# A nanobody against a DUF4426 domain

The surface this nanobody covers belongs to a DUF4426 domain-containing protein from Xanthomonadaceae. It consists of strands bearing both hydrophobic and charged side chains, bordered by helical segments and loops, one of them rich in proline.

Target sequence: MRTIERSACVAMLCLALAACGGGGSNPVPAQPAPPPAELHVGDLHVHATAVNTMSLPERVTRSYGIARGEQVWMLLVTTRRGEEGKDVAVPAKVEATARSLQGQKIDIVMRELRTPDGLIDNVGTFSITPPDTLQFNVQVTAENEPTRTLEFTREVAK

Starting nanobody: EVQLVESGGGVVQPGRSLRLSCAASGFTASNYAMHWVRQAPGKGLEWIGNINMLGLTSYNPSLKSLVTISRDDSTNTLYLQMNSLRAEDTAIYYCARDRNPLSFGGDLDRFDSWGKGTLVTVSS

Folding the sequences together gives this model.
């Protein structure tokens, strides 16, 4: 529930008129991006994303040892620990699944990779035929931490 | 320790192009999502776009046909290419670092380091 919605409720009909004044005077605001899949617990920072491998730079796909494909997607999970601006990659065990809107369950085999610049990432690939919507369940266990779950949704567009 | 230094601003005629640079030091920029933001005189901050850890870019829809963001990992430098400049593009241009290395959007509250900005004036 958005705090902006509460402030607008009192003057719902008047806000229809105020849209004329508000929209004309400002730079166009950023469009809402999909919420990032992330967890912050103490100094532990976990972020996840799923992307089509054809959109990735070749350097990135070589670094992760994955092949590019039109229907091949990559799930990436980063786990870092530390203060703002000083966090460092830490090892984590990652288990992931996705469920397609079309009913398919996808078990994503994740593997830990150490990049040449010292990052530790967990990556997995999977195939999906667009268009679809995927619901991800990502279980992350960093050293000396209980297992934590990230759930997020991504659209798979053609 | 962490520094972002923008350069390349100046006076430019409408219709021309301009490339801004952001030199990063004290961290590896390719391990983060890096953003460009601008502020026109008397206006609020306007997010332009970003490039994330994976090299994927996202742009403010109103600007996407006019701008391109890139990064040179060997020099730790972020670039903003702007084309077909208009008077309304007059602004201070900032680069910023996002806490979320995989970010696709411009949630300015997440930015943990900012440059001092470089002024671009578009004037005939």
């Amino acid at each position: 529930m958005r705090t902006i919605e509460r402030s607008a409720c009192v003057a719902m009909l008047c806000l229809a008129l105020a849209a004329c004044g508000g929209g004309g005077s400002n730079p166009v605001p950023a469009q809402p991006a999909p919420p990032p899949a992330e967890l912050h617990v103490g100094d532990l920072h976990v972020h996840a994303t799923a992307v089509n491998t054809m959109s990735l730079p070749e350097r990135v796909t070589r670094s992760y040892g994955i092949a590019r494909g039109e229907q091949v997607w990559m799930l990436l999970v980063t786990t870092r620990r530390g203060e703002e601006g000083k966090d460092v990659a830490v090892p984590a065990k990652v288990e992931a699944t996705a469920r397609s809107l079309q009913g398919q369950k996808i078990d994503i085999v994740m593997r830990e990779l150490r990049t040449p610049d010292g990052l530790i990432d967990n990556v997995g690939t999977f195939s999906i035929t667009p268009p679809d919507t995927l619901q991800f369940n990502v279980q992350v266990t960093a050293e000396n931490e209980p297992t934590r779950t990230l759930e997020f949704t991504r659209e798979v567009a053609k | 320790e962490v520094q972002l230094v923008e350069s390349g601003g100046g006076v430019v005629q409408p219709g021309r192009s301009l490339r801004l640079s952001c030199a990063a030091s004290g961290f590896t920029a390719s391990n983060y999502a890096m953003h460009w933001v601008r502020q026109a005189p008397g206006k609020g901050l306007e997010w332009i776009g970003n490039i994330n850890m994976l090299g994927l870019t996202s742009y403010n829809p109103s600007l996407k046909s006019l701008v391109t963001i890139s990064r040179d990992d060997s020099t730790n430098t972020l670039y903003l290419q702007m084309n077909s400049l208009r008077a309304e593009d007059t602004a201070i241009y900032y680069c910023a670092r996002d806490r979320n290395p995989l970010s696709f959007g411009g949630d300015l509250d997440r930015f943990d380091s900012w440059g001092k900005g470089t002024l671009v004036t578009v004037s005939s």

All structures and outcomes here are a model's predictions, with nothing measured at the bench. Residues are numbered sequentially along each chain, without an antibody numbering scheme. Every edit is made to the binder, and each design is compared with the template, the best design so far.

## CDR1 and the target's strands

From what the model says, arginine in place of Asn31 likely enhances binding. Both residues hydrogen-bond through the backbone to target Arg80 and rest against target Leu119, but the longer, positive arginine adds a salt bridge to target Asp121. That pairing plausibly outweighs the like charge of nearby Arg80. The binder also shifts, bringing its Met53 against target Thr78. This design becomes the template.

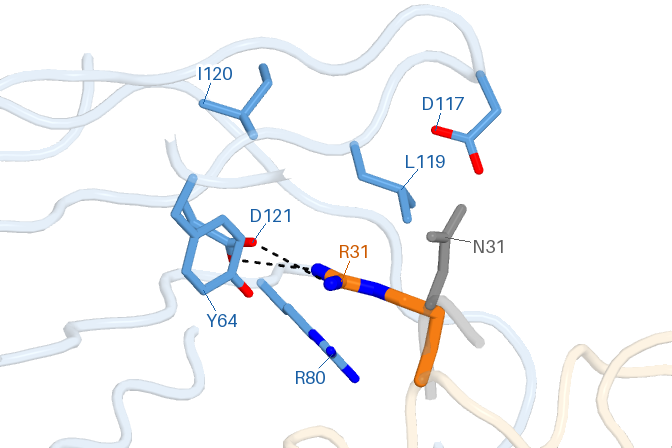
Arginine (orange) in place of Asn31 (gray), with target residues including Arg80, Leu119 and Asp121 in blue. These views use one predicted model apiece and draw its polar contacts as dashes; the description keeps to bonds found in a majority of the models.

## Along CDR3

Histidine in place of Asn100, with tyrosine in place of Arg110, is predicted to be strongly unfavorable. The histidine keeps the contact with target His47 and hydrogen-bonds to target Glu38, while position 110 has no steady partner before or after. Elsewhere, binder Leu54 loses target Tyr64, and binder Leu56 loses the target's own Leu56. This lost hydrophobic packing may cost more than a hydrogen bond repays.

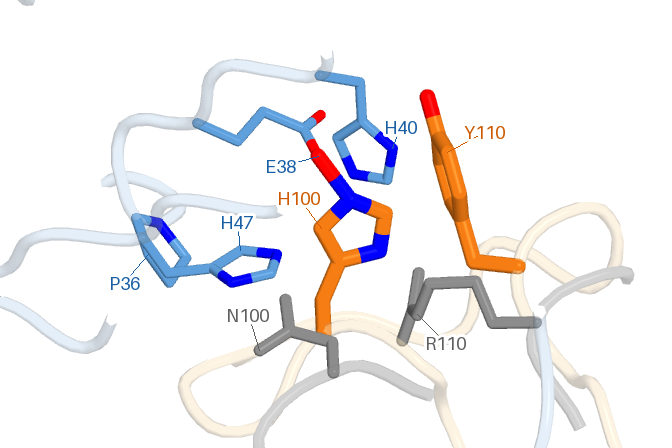
Histidine in place of Asn100 and tyrosine in place of Arg110, with target Glu38, His40 and His47.

Were the binder to take on serine in place of Asp109, the expected result would be essentially unchanged binding. Neither side chain holds on to the target. Binder Arg110 picks up a salt bridge to target Glu38 without evident benefit, and the template stays.

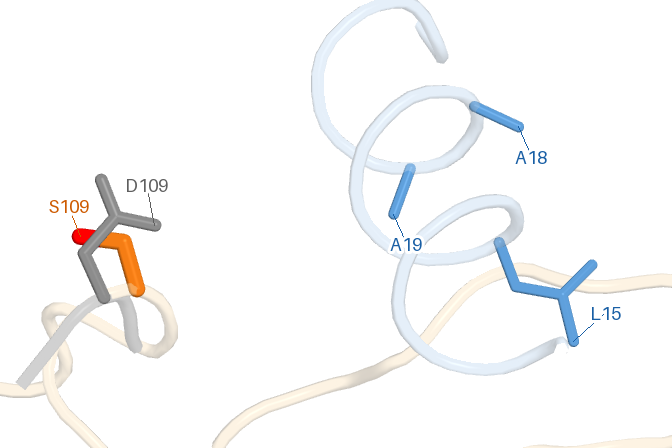
Serine in place of Asp109, with target Leu15, Ala18 and Ala19.

According to the model, tyrosine in place of Phe104, with glutamate in place of Asp109, likely improves binding. The tyrosine lies against target Ala33 in the proline-rich loop, whereas phenylalanine had no lasting contact, and binder Ser58 now meets target Pro32. Position 109 remains unengaged. The added packing may help, though neither edit can be credited alone. Both enter the template.

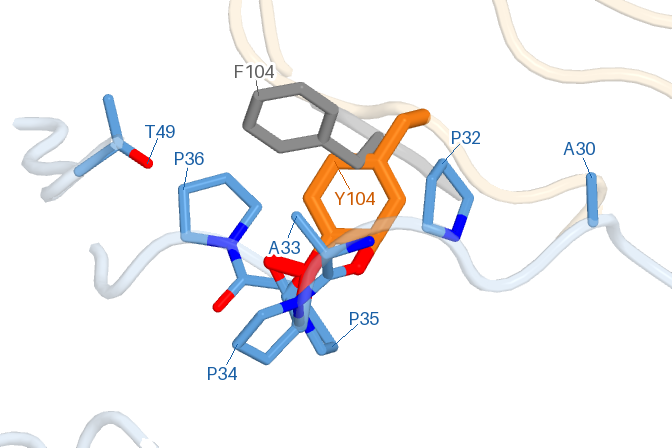
Tyrosine in place of Phe104, with target Pro32, Ala33 and Pro34.

Serine in place of Arg97, with tryptophan in place of Ser103, is computed to be unfavorable. The broad tryptophan ring settles on target Pro36, which Ser103 only grazed, but the short Ser97 loses arginine's hydrogen bond to the backbone of target Gly85. Binder Leu102 and Ser58 also lose target Pro36 and Pro32, respectively, so the design seems to give up more than it gains.

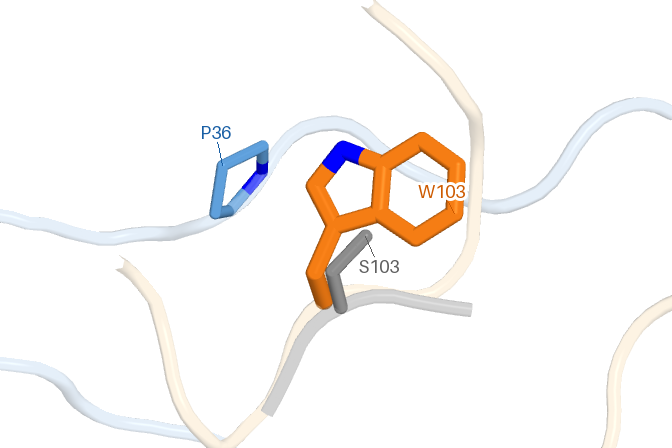
Tryptophan in place of Ser103, with target Pro36.

With leucine in place of Gly105, predicted binding would stay about the same. Leucine supplies a side chain that reaches target Pro35, but binder Ser58 and Leu102 again lose their proline contacts. The changes may simply cancel, and the edit is not kept.

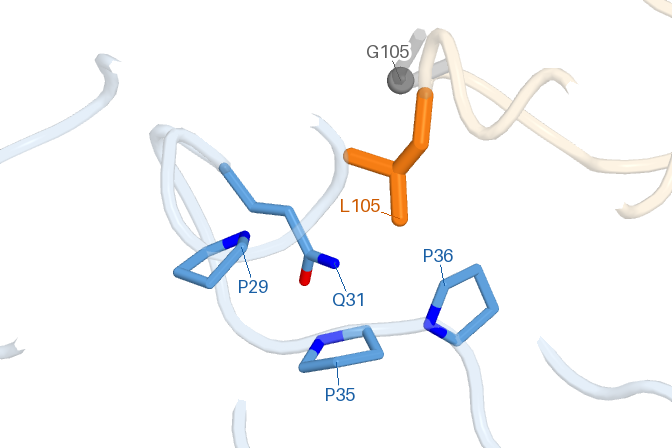
Leucine in place of Gly105, with target Pro35 and Pro36.

The model suggests that serine in place of Gly105, with arginine in place of Glu109, has no appreciable effect on binding. Neither position engages the target steadily before or after, which may be why even a charge reversal is tolerated. Binder Ser58 slips off target Pro32, and the template is unchanged.

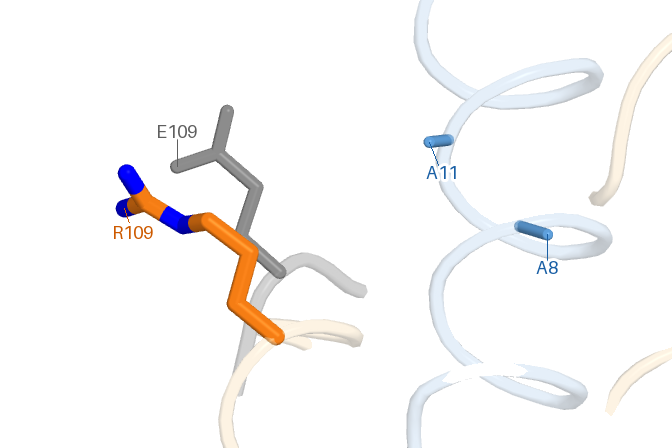
Arginine in place of Glu109, with target Ala8 and Ala11.

## Position 31 and the other binding loops

Proline in place of Arg31, with leucine in place of Gly106, is predicted to be highly unfavorable. In the template, binder Arg31 makes its backbone hydrogen bond to target Arg80 and leans on target Leu119, while binder Gly106 brushes target Pro29. The edited binder cannot be placed reliably, leaving no new contacts to interpret. Proline lacks a backbone amide hydrogen and leucine is less flexible than glycine, so either could disturb its loop.

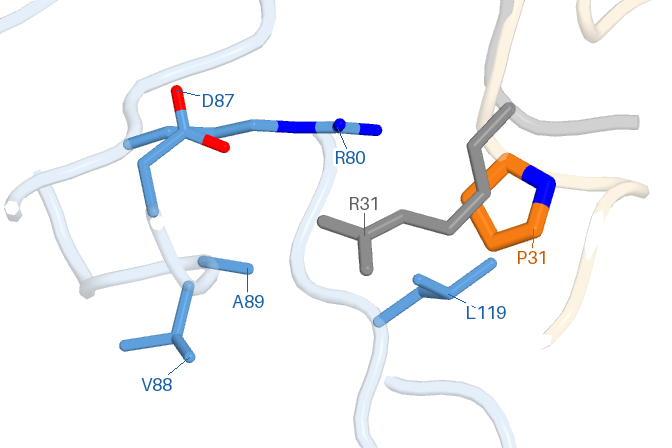
Proline in place of Arg31, with target Arg80 and Leu119.

Were the binder to take on phenylalanine in place of Arg31 and tryptophan in place of Tyr59, the result would be a large predicted loss of binding. The nanobody docks differently: position 31 leaves target Arg80 and Leu119 for target Arg59, Ser63 and Pro116, and the previously unengaged binder position 59 meets target Pro32. An aromatic ring may suit the charged surroundings of Arg80 poorly, although the tryptophan could also drive the move.

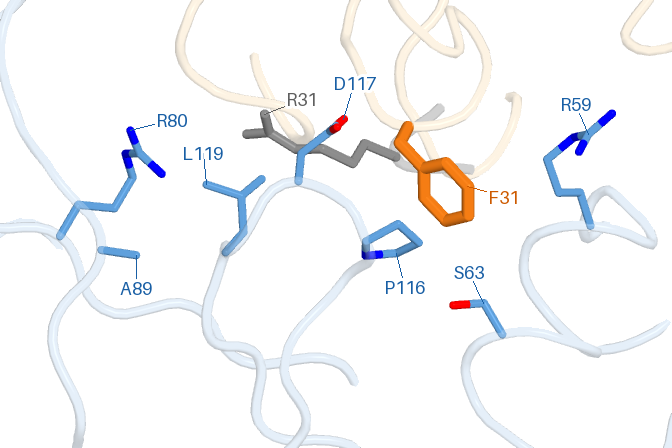
Phenylalanine in place of Arg31, with target Arg59, Ser63, Arg80 and Pro116.

From what the model says, glycine in place of Ser58 likely leaves binding much as it is. Removing this CDR2 side chain removes its contact with target Pro32, which suggests that the contact contributes little. The template keeps serine.

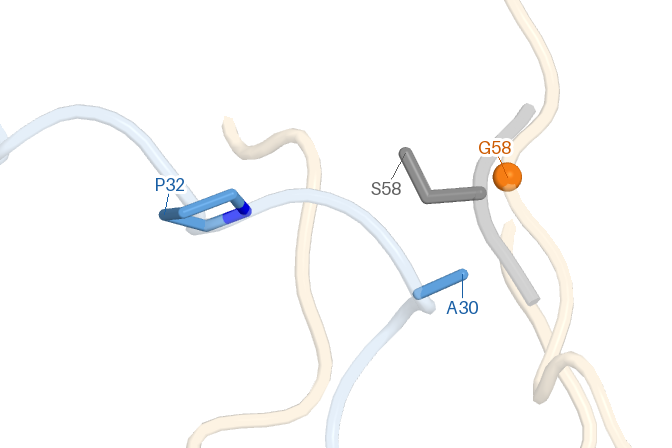
Glycine in place of Ser58, with target Ala30 and Pro32.

Tyrosine in place of both Gly55 and Leu102 is computed to be very unfavorable. Binder Leu102 had nestled among target Pro36, His47, Ala48, Thr49 and Leu76. In a different pose, Tyr102 hydrogen-bonds to target Tyr64 and Asp121 and lies against target Leu76, Thr78 and Leu119. Binder Tyr55 meets target Val28 and Pro57 and hydrogen-bonds to target Arg59, whereas glycine only skimmed the latter two. One or both rings may be too bulky for the original fit, and new contacts need not mean a better interface.

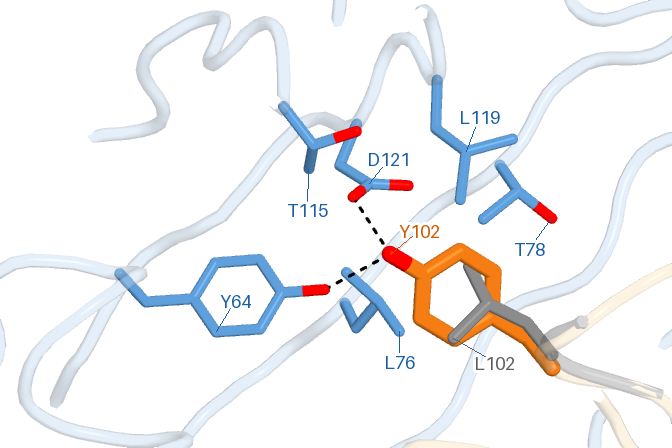
Tyrosine in place of Leu102, with the old binder laid onto the new pose and target Tyr64, Leu76 and Asp121 shown.

Should the binder take on asparagine in place of Arg31 and aspartate in place of Arg110, predicted binding would fall sharply. No dependable pose emerges. The first edit undoes the earlier gain beside target Arg80 and Leu119, and the second puts a negative charge where arginine lightly touched target Glu38. Repulsion there could compound the loss, but no contacts are available to confirm it.

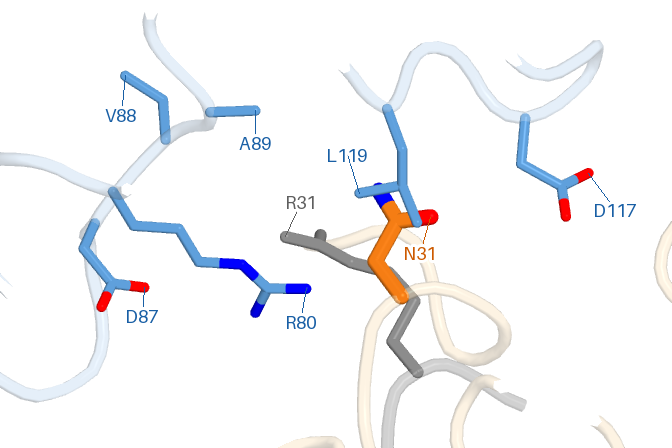
Asparagine in place of Arg31, with target Arg80, Asp117 and Leu119.

## CDR2 and CDR3 across the target face

By the model's account, asparagine in place of Ser58, with arginine in place of Tyr104, likely makes little difference to binding. Their respective contacts with target Pro32 and Ala33 disappear, binder Leu102 leaves target Pro36, and the new arginine approaches the like charge of target Arg154. The contacts do not explain why this costs so little, unless the proline-rich loop is a minor contributor. The template stands.

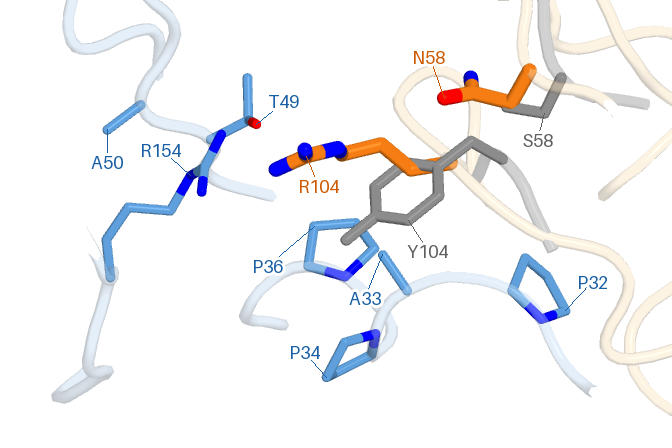
Arginine in place of Tyr104 and asparagine in place of Ser58, with target Pro32, Ala33 and Arg154.

Glutamate in place of Pro101, with methionine in place of Tyr104, is predicted to be favorable. Proline merely rested on target His47 and Arg80. Glutamate hydrogen-bonds to target His47 and Thr78 and forms a salt bridge with Arg80, so its carboxylate appears well matched to this polar patch. The methionine hardly reaches target Ala33. Binder Pro61 takes over from Ser58 against target Pro32, while binder Met53 and Leu102 lose target Thr78 and Pro36, respectively. Glutamate offers the readier explanation, but it is not tested alone, and both edits join the template.

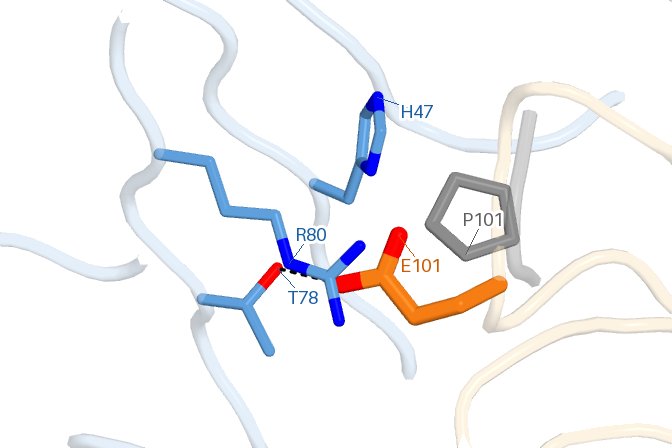
Glutamate in place of Pro101, with target His47, Thr78 and Arg80.

Were the binder to take on valine in place of Leu56 and proline in place of Asp107, the expected result would be weaker binding. Leucine fits against target Val51, Ser55 and Leu56, whereas the shorter valine only grazes the last two. Proline makes a glancing contact with target Met12, where aspartate had no steady partner. Binder Met104 reaches target Val51, but binder Arg97 loses its hydrogen bond to target Gly85. Looser packing, a stiffened CDR3 or both could be responsible, and neither edit is kept.

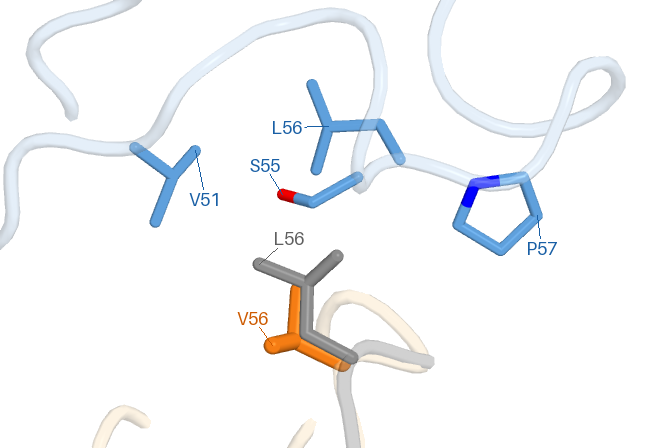
Valine in place of Leu56, with target Val51, Ser55 and Leu56.

## The interface as a whole

The best design carries arginine in place of Asn31, glutamate in place of Pro101, methionine in place of Phe104 and glutamate in place of Asp109. Its predicted binding is far better than the starting nanobody's, with moderate confidence in the modelled interface.

Its sequence is: EVQLVESGGGVVQPGRSLRLSCAASGFTASRYAMHWVRQAPGKGLEWIGNINMLGLTSYNPSLKSLVTISRDDSTNTLYLQMNSLRAEDTAIYYCARDRNELSMGGDLERFDSWGKGTLVTVSS

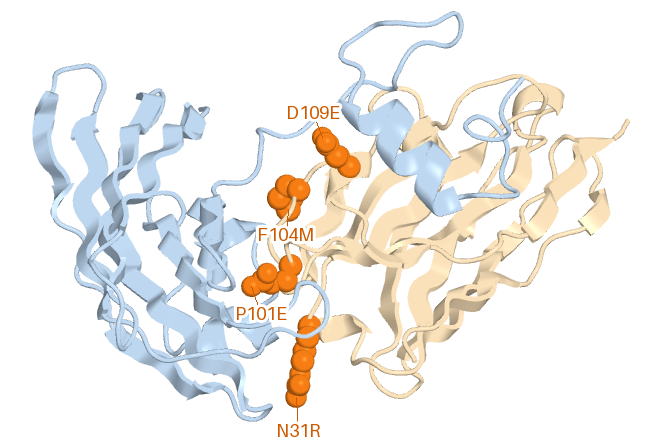
The whole complex, with the target in pale blue, the binder in pale orange and side chains that differ from the start as orange spheres.

The predictions favor a binder that pairs complementary charges with close hydrophobic packing. At binder position 31 they favor arginine, which rests on target Leu119 and can reach an aspartate: target Asp121 when first introduced, and Asp117 in the best design. At position 101 they point to glutamate, facing target His47, Thr78 and Arg80.

Leucines supply the packing. Binder Leu54 covers target Leu56, Tyr64, Met74 and Leu76; binder Leu56 covers target Val51, Ser55 and Leu56; and binder Leu102 sits on the strands at target His47, Ala48, Thr49 and Leu76. Around them, binder Arg97, Arg99 and Asn100 make polar contacts with target Gly85, Glu84 and Glu38, respectively. Binder positions 58, 104, 105 and 109 accept varied side chains.

The changes to avoid all come from paired edits, so blame is tentative. The predictions argue against proline or an aromatic ring at binder position 31, bulky rings at 55 and 102, shorter side chains at 56 and 97, and replacing Asn100 or Arg110.